Interviewer: The target is the leucine-responsive regulatory protein from Pseudomonadota.

Target sequence: MQLDDFDKKILELMQKNSRIPTETIAEQIGLSTSAVQRRLKKMREEKVILNEIVVVAPQYLTHTMTFIAGMEIERDNYEVLARFKAWAKAKDNIQQIYYVTGQVDLMIVVTAADAVAYDAFIELLMQENPQIQRVKTHVVLDKPKQSFYVPLKEAQQ

Starting nanobody, numbered sequentially: QVQLVESGGRLVQTGGSLRLSCAASGDTLSIYRMGWFRQAPGKEREFVAAISWDDGRTYYADSVAGRFTISRDNAKNTVALQMNSLKPEDTAIYYCAARARELSTGIRSYWGQGTQVTVSS

A model of the two together, with the target as the first chain:
């Protein structure tokens, strides 16, 4: 699907607040409400808008700790990454998985109730994925910003 | 650094028994868990058994539970795997593994070279 300038403006607003009324979008960008509604429907159908989620305040959750783990894999086996990906996608407490450059091969974001639960999870992970040779853990002490927002326009100088 | 040396792999008959041994050397104070994995021809390396250093708790894959017993040797830094009621499906290279803590807040696996176990029909 090719996005025009109106689609990009709609997406800018939606990325910041998906509950913004379509009337408000329409007024801000200079379209009718029905035109905005049609564009949103098409973007959802065409998977330009992949997902709409809520962010829950941590005090209402049980997995209140977050860990970022860098992982080293046996060098020379790219197929190993595909198998780990499949295993990890089934684990709800793995929030995010990144293939990265540098000293580690993967970074994962893991939620757990406490450090004991996290340690048990890493042992299970390494037991079921023996190709993971080393795990370095960073405990997240604070989350001052968490966002999925990505600008659709290039920043000015 | 940790070095692991396995011993005891050989040819045995179906229904037979075999004891594998693994000795750890080097920076062994960092080890908190040791165990065994195996790899059959054309298959991926899979977990078999482990024993925790701090409480002696043991863990087994479903495929070997009740037939295999992991234990820590009195000589320290040595683990053994007693394998009973062996089946042809147990044929594999058996690798000793150690999980160790690193000063940089890391966890690392160490592996031995492997010992071949062959179970004939």
């Amino acid at each position: 699907m090719q996005l025009d300038d109106f689609d990009k403006k709609i997406l800018e607003l939606m990325q910041k607040n998906s509950r913004i009324p379509t009337e408000t979008i329409a007024e801000q960008i200079g379209l009718s409400t029905s035109a905005v509604q049609r564009r949103l429907k098409k973007m959802r159908e065409e998977k330009v808008i992949l997902n709409e989620i809520v962010v829950v305040a941590p005090q209402y959750l049980t997995h209140t700790m977050t860990f970022i783990a860098g992982m080293e894999i046996e060098r020379d086996n790219y197929e190993v990454l595909a198998r780990f990906k499949a295993w990890a996608k089934a684990k709800d407490n793995i929030q995010q998985i990144y293939y990265v450059t540098g000293q580690v091969d993967l970074m994962i974001v893991v939620t757990a109730a406490d450090a004991v639960a996290y340690d048990a999870f890493i042992e299970l992970l390494m037991q079921e994925n023996p190709q993971i040779q080393r795990v370095k853990t960073h405990v997240v002490l604070d989350k001052p910003k968490q966002s999925f927002y990505v600008p659709l326009k290039e920043a000015q100088q | 650094q940790v070095q692991l040396v396995e011993s005891g792999g050989r040819l045995v008959q179906t229904g037979g028994s075999l004891r594998l041994s693994c000795a750890a050397s080097g920076d062994t104070l960092s080890i908190y868990r040791m165990g065994w994995f195996r790899q059959a021809p054309g298959k991926e390396r899979e977990f078999v058994a482990a024993i925790s250093w701090d409480d002696g708790r043991t863990y087994y894959a479903d495929s070997v539970a009740g037939r295999f017993t992991i234990s820590r040797d009195n000589a320290k830094n040595t683990v053994a795997l007693q394998m009973n009621s062996l089946k042809p499906e147990d044929t594999a290279i058996y690798y000793c593994a150690a999980r160790a803590r690193e000063l940089s807040t890391g966890i690392r696996s160490y592996w031995g070279q492997g010992t071949q176990v062959t179970v004939s029909s």

Designer: Every structure and outcome here is computed rather than measured, with each change judged from a predicted interface.

Interviewer: Binder Arg33 and Arg99 form salt bridges with target Glu123, Arg99 also lies against Met126, and Gly106 grazes Val135 and Lys136. Does R33Y/R99G/G106L leave affinity intact?

Designer: No, predicted affinity drops sharply, and no reliable pose emerges. Removing two partners of Glu123 at once is a plausible cause.

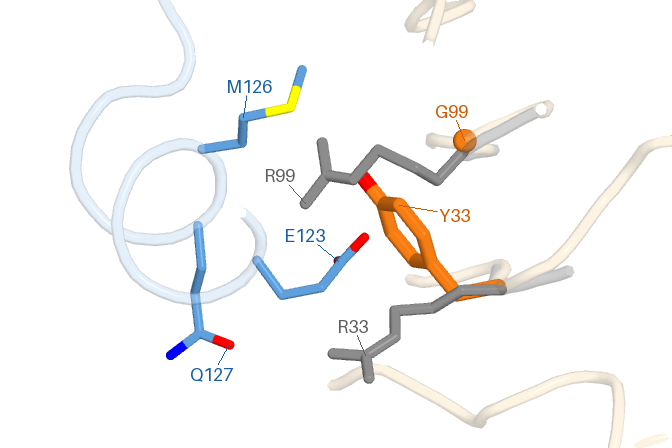
R33Y/R99G overlaid on the baseline pose near target Glu123, Met126 and Gln127, with old side chains gray, new ones orange and target residues blue. Each close-up shows one of several predicted models, with close polar atoms joined by dashes; the text goes by what most predictions agree on, which may be fewer bonds.

Interviewer: Binder Glu102 pairs with target Arg134, and Ser109 bonds backbone to backbone with Gln133. Would R99F/E102G/S109T, which also replaces Arg99, be worse or better?

Designer: Much worse, in the prediction. The binder has no convincing placement, perhaps because two salt bridges disappear together.

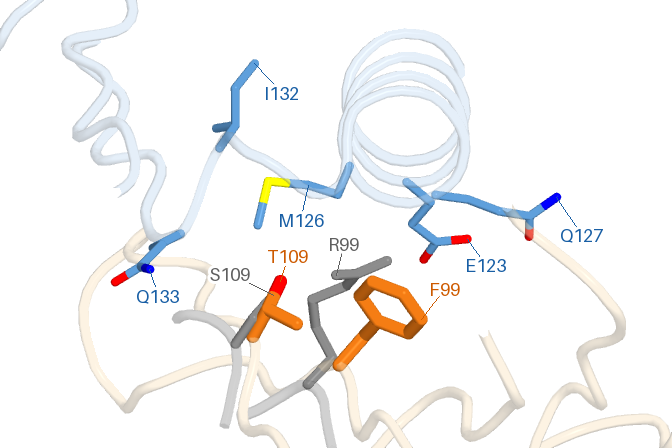
R99F/S109T near target Glu123, Met126 and Gln133.

Interviewer: In CDR3, Ser104 brushes target Lys136, Arg108 rests against the like-charged Arg134, and Ser109 holds Gln133's backbone. Is S104P/R108Y/S109R stronger or weaker?

Designer: Far weaker, as modelled. The pose changes: Tyr108 hydrogen-bonds to target Glu123, while Pro104 and Arg109 find no steady partner. The loop may no longer fit its original site.

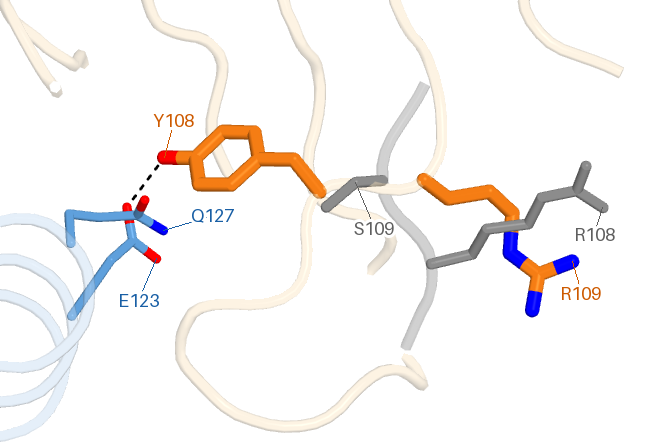
R108Y/S109R near target Glu123 and Gln127, with the old binder overlaid on the new pose.

Interviewer: R99S/G106P/R108L changes the binder residues beside target Glu123, Val135 and Arg134, respectively. Is binding up, down or flat?

Designer: Predicted binding is far down, with no dependable pose. Proline may distort the loop, and serine probably cannot reach Glu123.

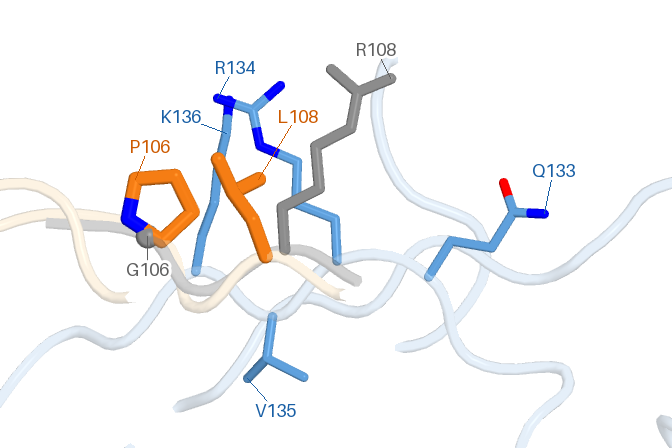
G106P/R108L beside target Gln133 through Lys136.

Interviewer: Binder Ile107 sits against target Met126 and bonds to Val135's backbone. Would R99I/S104L/I107P/R108Y, which also alters the contacts with Glu123, Lys136 and Arg134, improve on the baseline?

Designer: No, it is a large predicted setback without a settled pose. Proline lacks a backbone NH, which could disrupt pairing with the target strand, though any of the four substitutions might contribute.

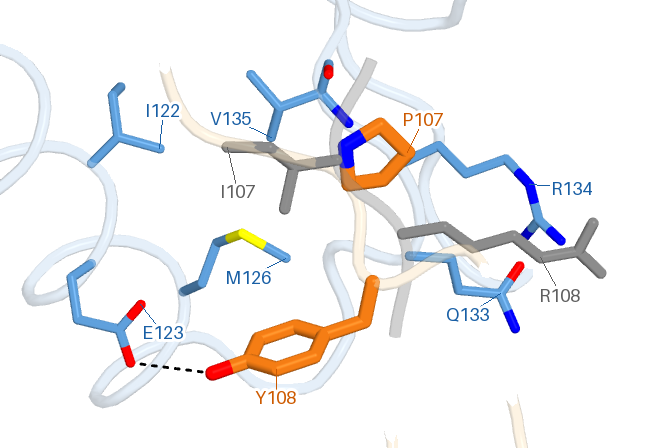
I107P/R108Y near target Met126, Arg134 and Val135.

Interviewer: What does R99K/S104W/I107E do to affinity? The old residues meet target Glu123, Lys136 and Met126, respectively.

Designer: It greatly reduces predicted affinity, leaving the pose uncertain. Lysine keeps the charge at 99, but Glu107 would put an acid against greasy Met126, a likely mismatch.

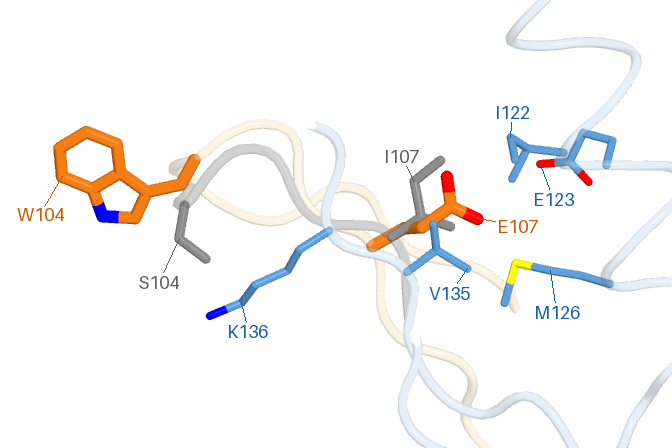
I107E/S104W overlaid on the baseline pose near target Met126, Val135 and Lys136.

Interviewer: Binder Tyr32, in CDR1, hydrogen-bonds to target Glu123. Gly106 makes little contact, and Ser109 bonds only through its backbone. Does affinity survive Y32K/G106E/S109R?

Designer: Predicted affinity actually increases, making this the baseline. Arg109 keeps the Gln133 bond and adds hydrogen bonds to the target backbone at Met126, Asn129, Pro130 and Ile132. Arginine suits such a cluster of carbonyls where a helix ends. Lys32 pairs with target Asp119 and Glu123, and Glu106 meets Lys136. Binder Arg101 gains a salt bridge with Asp119 and Thr105 a backbone bond with Thr137, while Glu102 loses Arg134. The credit cannot be divided, and S109R did not rescue the earlier mutant containing it.

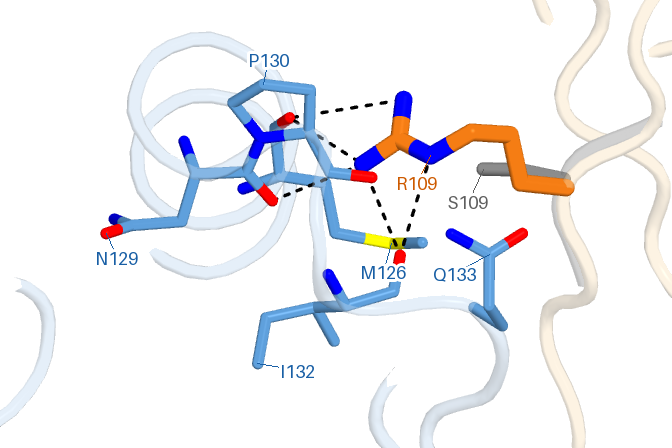
S109R among target Met126, Asn129, Pro130, Ile132 and Gln133.

Interviewer: Tyr59 in CDR2 skims target Gln127, Arg99 pairs with Glu123, and Glu106 touches Lys136. Would Y59R/R99K/E106I be worse or better?

Designer: Worse, by prediction. Arg59 leans on Gln127, Lys99 keeps the salt bridge, and Ile106 lies against Arg134 and Lys136. Losing an acid beside those two basic target residues may hurt, and binder Lys32 also lets go of Glu123.

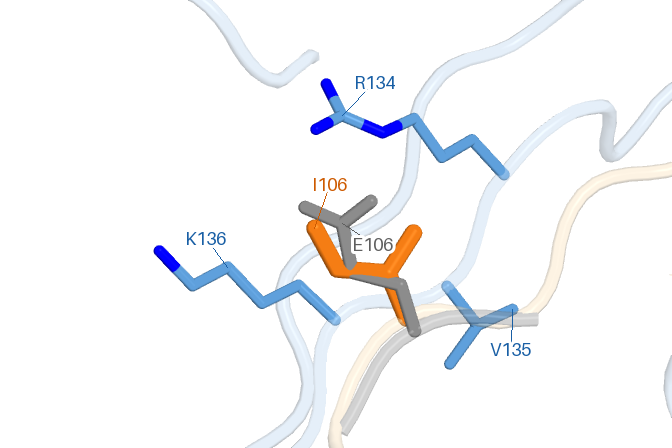
E106I beside target Arg134, Val135 and Lys136.

Interviewer: Binder Arg33 pairs with target Glu123, Ile107 contacts Met126 and Val135, and Arg109 holds the carbonyl cluster. Is R33L/I107L/R109K stronger or weaker?

Designer: Much weaker in the model, with no trustworthy pose. Two substitutions look conservative, but shape may matter there, and leucine at 33 cannot form a salt bridge.

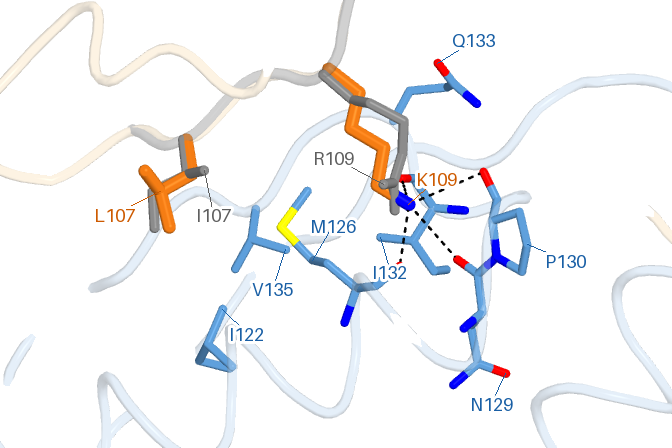
R109K/I107L near target Met126, Pro130, Gln133 and Val135.

Interviewer: Binder Lys32 bridges target Asp119 and Glu123, Trp53 has no steady contact, and Arg108 adjoins Arg134. Up, down or flat after K32Y/W53L/R108Y?

Designer: Steeply down, as computed, with the placement unresolved. Tyr108 is a suspect, since every mutant carrying it so far fares badly.

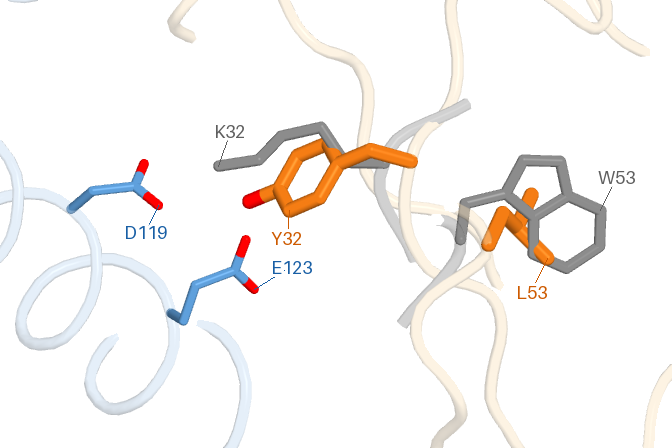
K32Y/W53L overlaid on the baseline pose near target Asp119 and Glu123.

Interviewer: Would E106G/I107A/R108Y improve on the baseline? These neighbors touch target Lys136, Met126 and Arg134, respectively.

Designer: No, the prediction is a major setback with no clear pose. Trimming two side chains probably removes packing along the target strand, and Tyr108 is present again.

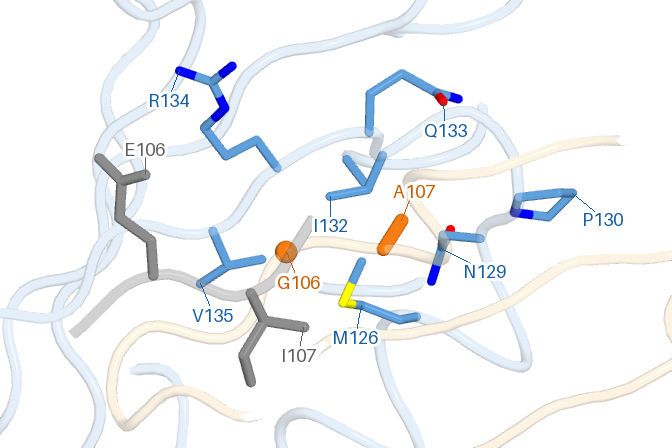
I107A/E106G overlaid on the baseline pose near target Met126, Arg134 and Val135.

Interviewer: Binder Lys32 still pairs with the two target acids, Leu103 has no regular partner, and Arg108 faces Arg134. What does K32Y/L103S/R108K do to affinity?

Designer: It raises predicted affinity, and all three carry forward. Tyr32 regains its Glu123 hydrogen bond, Ser103 has no steady contact, and Lys108 still faces Arg134. Binder Glu106 shifts from Lys136 to Arg134, Arg33 bonds to Gln127, and Arg99 adds a bond to Glu123's backbone, while Arg101 loses Asp119. These contacts don't clearly explain the gain.

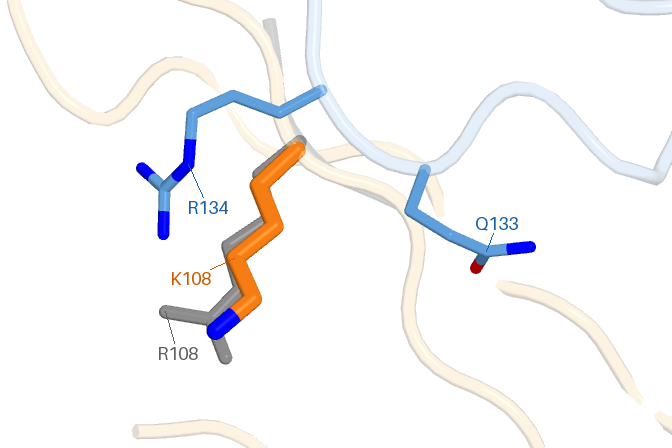
R108K beside target Gln133 and Arg134.

Interviewer: Binder Tyr32 bonds to target Glu123, Glu102 now only grazes Arg134, and Arg109 holds the carbonyls. Does Y32H/E102D/R109K preserve affinity?

Designer: No, modelled affinity falls heavily. Yet His32 still bonds to Glu123, Asp102 remains marginal, and Lys109 reaches the carbonyls. Some packing on target Glu123 and Pro130 goes, but that hardly accounts for so large a drop.

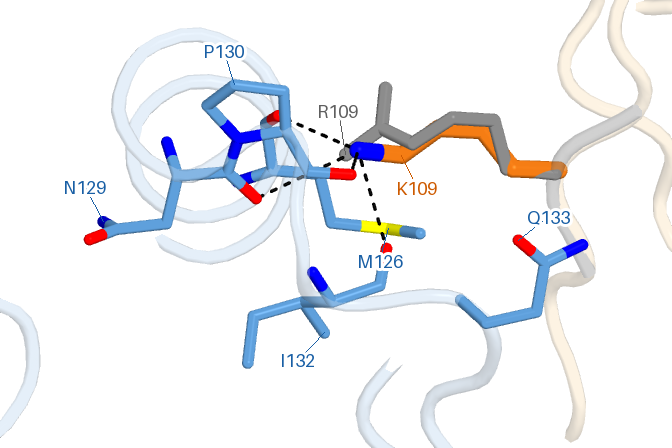
R109K near target Met126, Asn129, Pro130, Ile132 and Gln133.

Interviewer: Binder Tyr32 and Arg99 both engage target Glu123, and Arg109 reaches into the turn after Met126. Would Y32I/R99V/R109T be worse or better?

Designer: Worse, the model says. Ile32 and Val99 only brush the target, and Thr109 keeps just the Gln133 backbone bond. These shorter side chains apparently cannot supply the lost polar contacts.

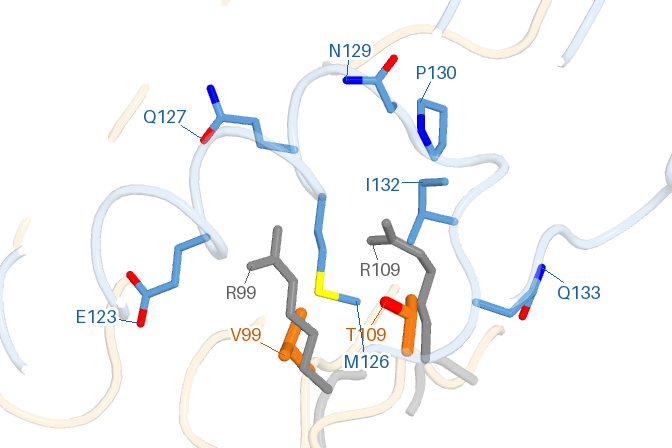
R109T/R99V near target Glu123, Met126, Pro130 and Gln133.

Interviewer: Y32K/E106M/R109I replaces the binder's partners for target Glu123, Arg134 and the carbonyl cluster. Stronger or weaker?

Designer: Predicted to be far weaker. Lys32 now scarcely reaches Asp119. Met106 lies against Arg134 and Lys136 without a salt bridge, and Ile109 touches Met126 and Gln133 but has no side-chain hydrogen bonds. Packing alone seems a poor replacement here.

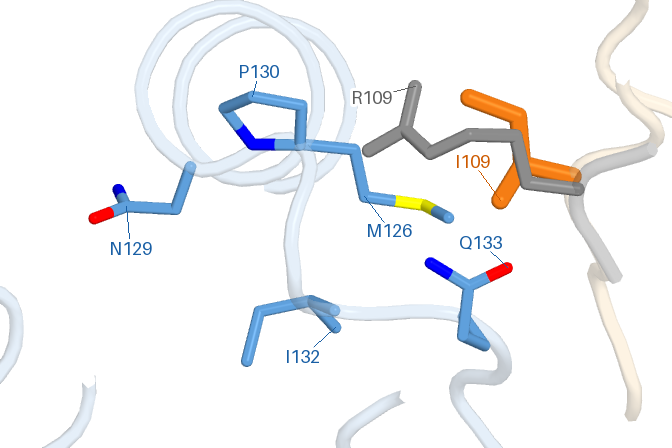
R109I near target Met126, Pro130 and Gln133.

Interviewer: Binder Arg33 bonds to target Glu123 and Gln127, and Arg99 contacts Glu123 and Met126. Ala100 has no steady partner, and Glu102 skims Arg134. Up, down or flat after R33K/R99Q/A100L/E102L?

Designer: Up in the prediction, giving a new baseline. Lys33 keeps the salt bridge, and Gln99 hydrogen-bonds to Glu123 while still resting on Met126, so a charge at 99 appears dispensable. Neither leucine makes much contact, and binder Glu106 regains Lys136. No single substitution can be credited.

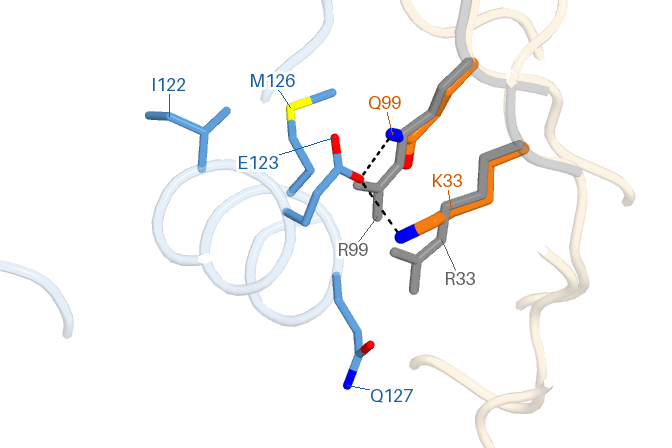
R99Q/R33K near target Ile122, Glu123, Met126 and Gln127.

Interviewer: Binder Tyr32 bonds to target Glu123, Thr105 to Thr137's backbone, and Arg109 to the carbonyl cluster. Would Y32F/T105S/R109N improve on the baseline?

Designer: No, it is a severe predicted setback. Ser105 keeps its backbone bond, but Phe32 lacks the hydroxyl for Glu123, and Asn109 bonds only to Ile132 and Gln133. Binder Gln99 also loses its Glu123 bond, and Ile107 its packing on Val135. Both polar anchors seem to loosen.

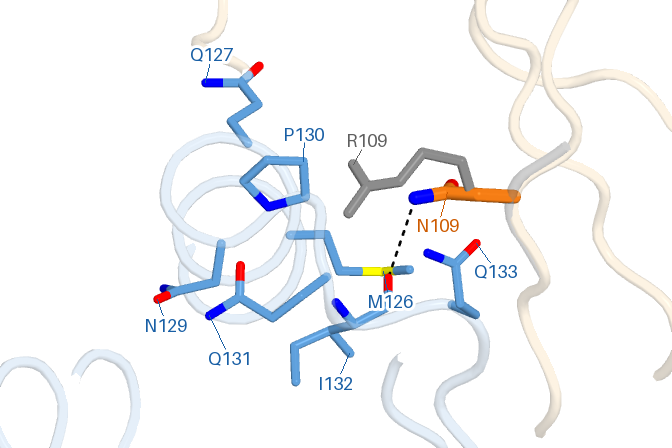
R109N near target Met126, Pro130, Ile132 and Gln133.

Interviewer: Which design is best overall?

Designer: The one carrying R33K/R99Q/A100L/E102L/L103S/G106E/R108K/S109R relative to the start. Its predicted binding is far better, and its interface is modelled with confidence.

Final sequence: QVQLVESGGRLVQTGGSLRLSCAASGDTLSIYKMGWFRQAPGKEREFVAAISWDDGRTYYADSVAGRFTISRDNAKNTVALQMNSLKPEDTAIYYCAAQLRLSSTEIKRYWGQGTQVTVSS

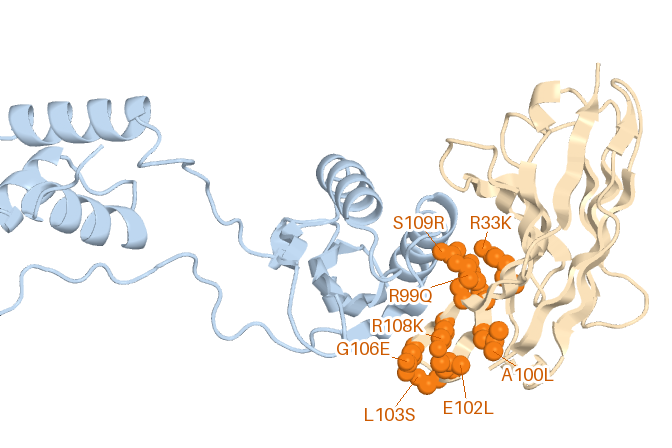
The final complex, with the target pale blue, the binder pale orange and side chains that differ from the start as orange spheres.

Interviewer: What does this target want from a binder?

Designer: The predictions favor a CDR3 whose backbone at 105, 107 and 109 pairs with target Thr137, Val135 and Gln133. They favor arginine at 109 for the carbonyl cluster, isoleucine at 107 against Met126, glutamate at 106 beside Arg134 and Lys136, and lysine or arginine at 108 despite the like charge opposite.

Target Glu123 is best met by several polar partners: tyrosine or lysine at 32, a basic residue at 33, and glutamine or arginine at 99. Framework Phe37, Arg45, Phe47 and Trp111 cover target Gln127 and Pro130, and Glu44 meets Arg83, though none is varied here.

The predictions argue against proline in this stretch of CDR3, tyrosine at 108, nonpolar replacements for the polar anchors, and even conservative changes at 107 or 109. Since every mutant combines substitutions, each of these preferences is an inference.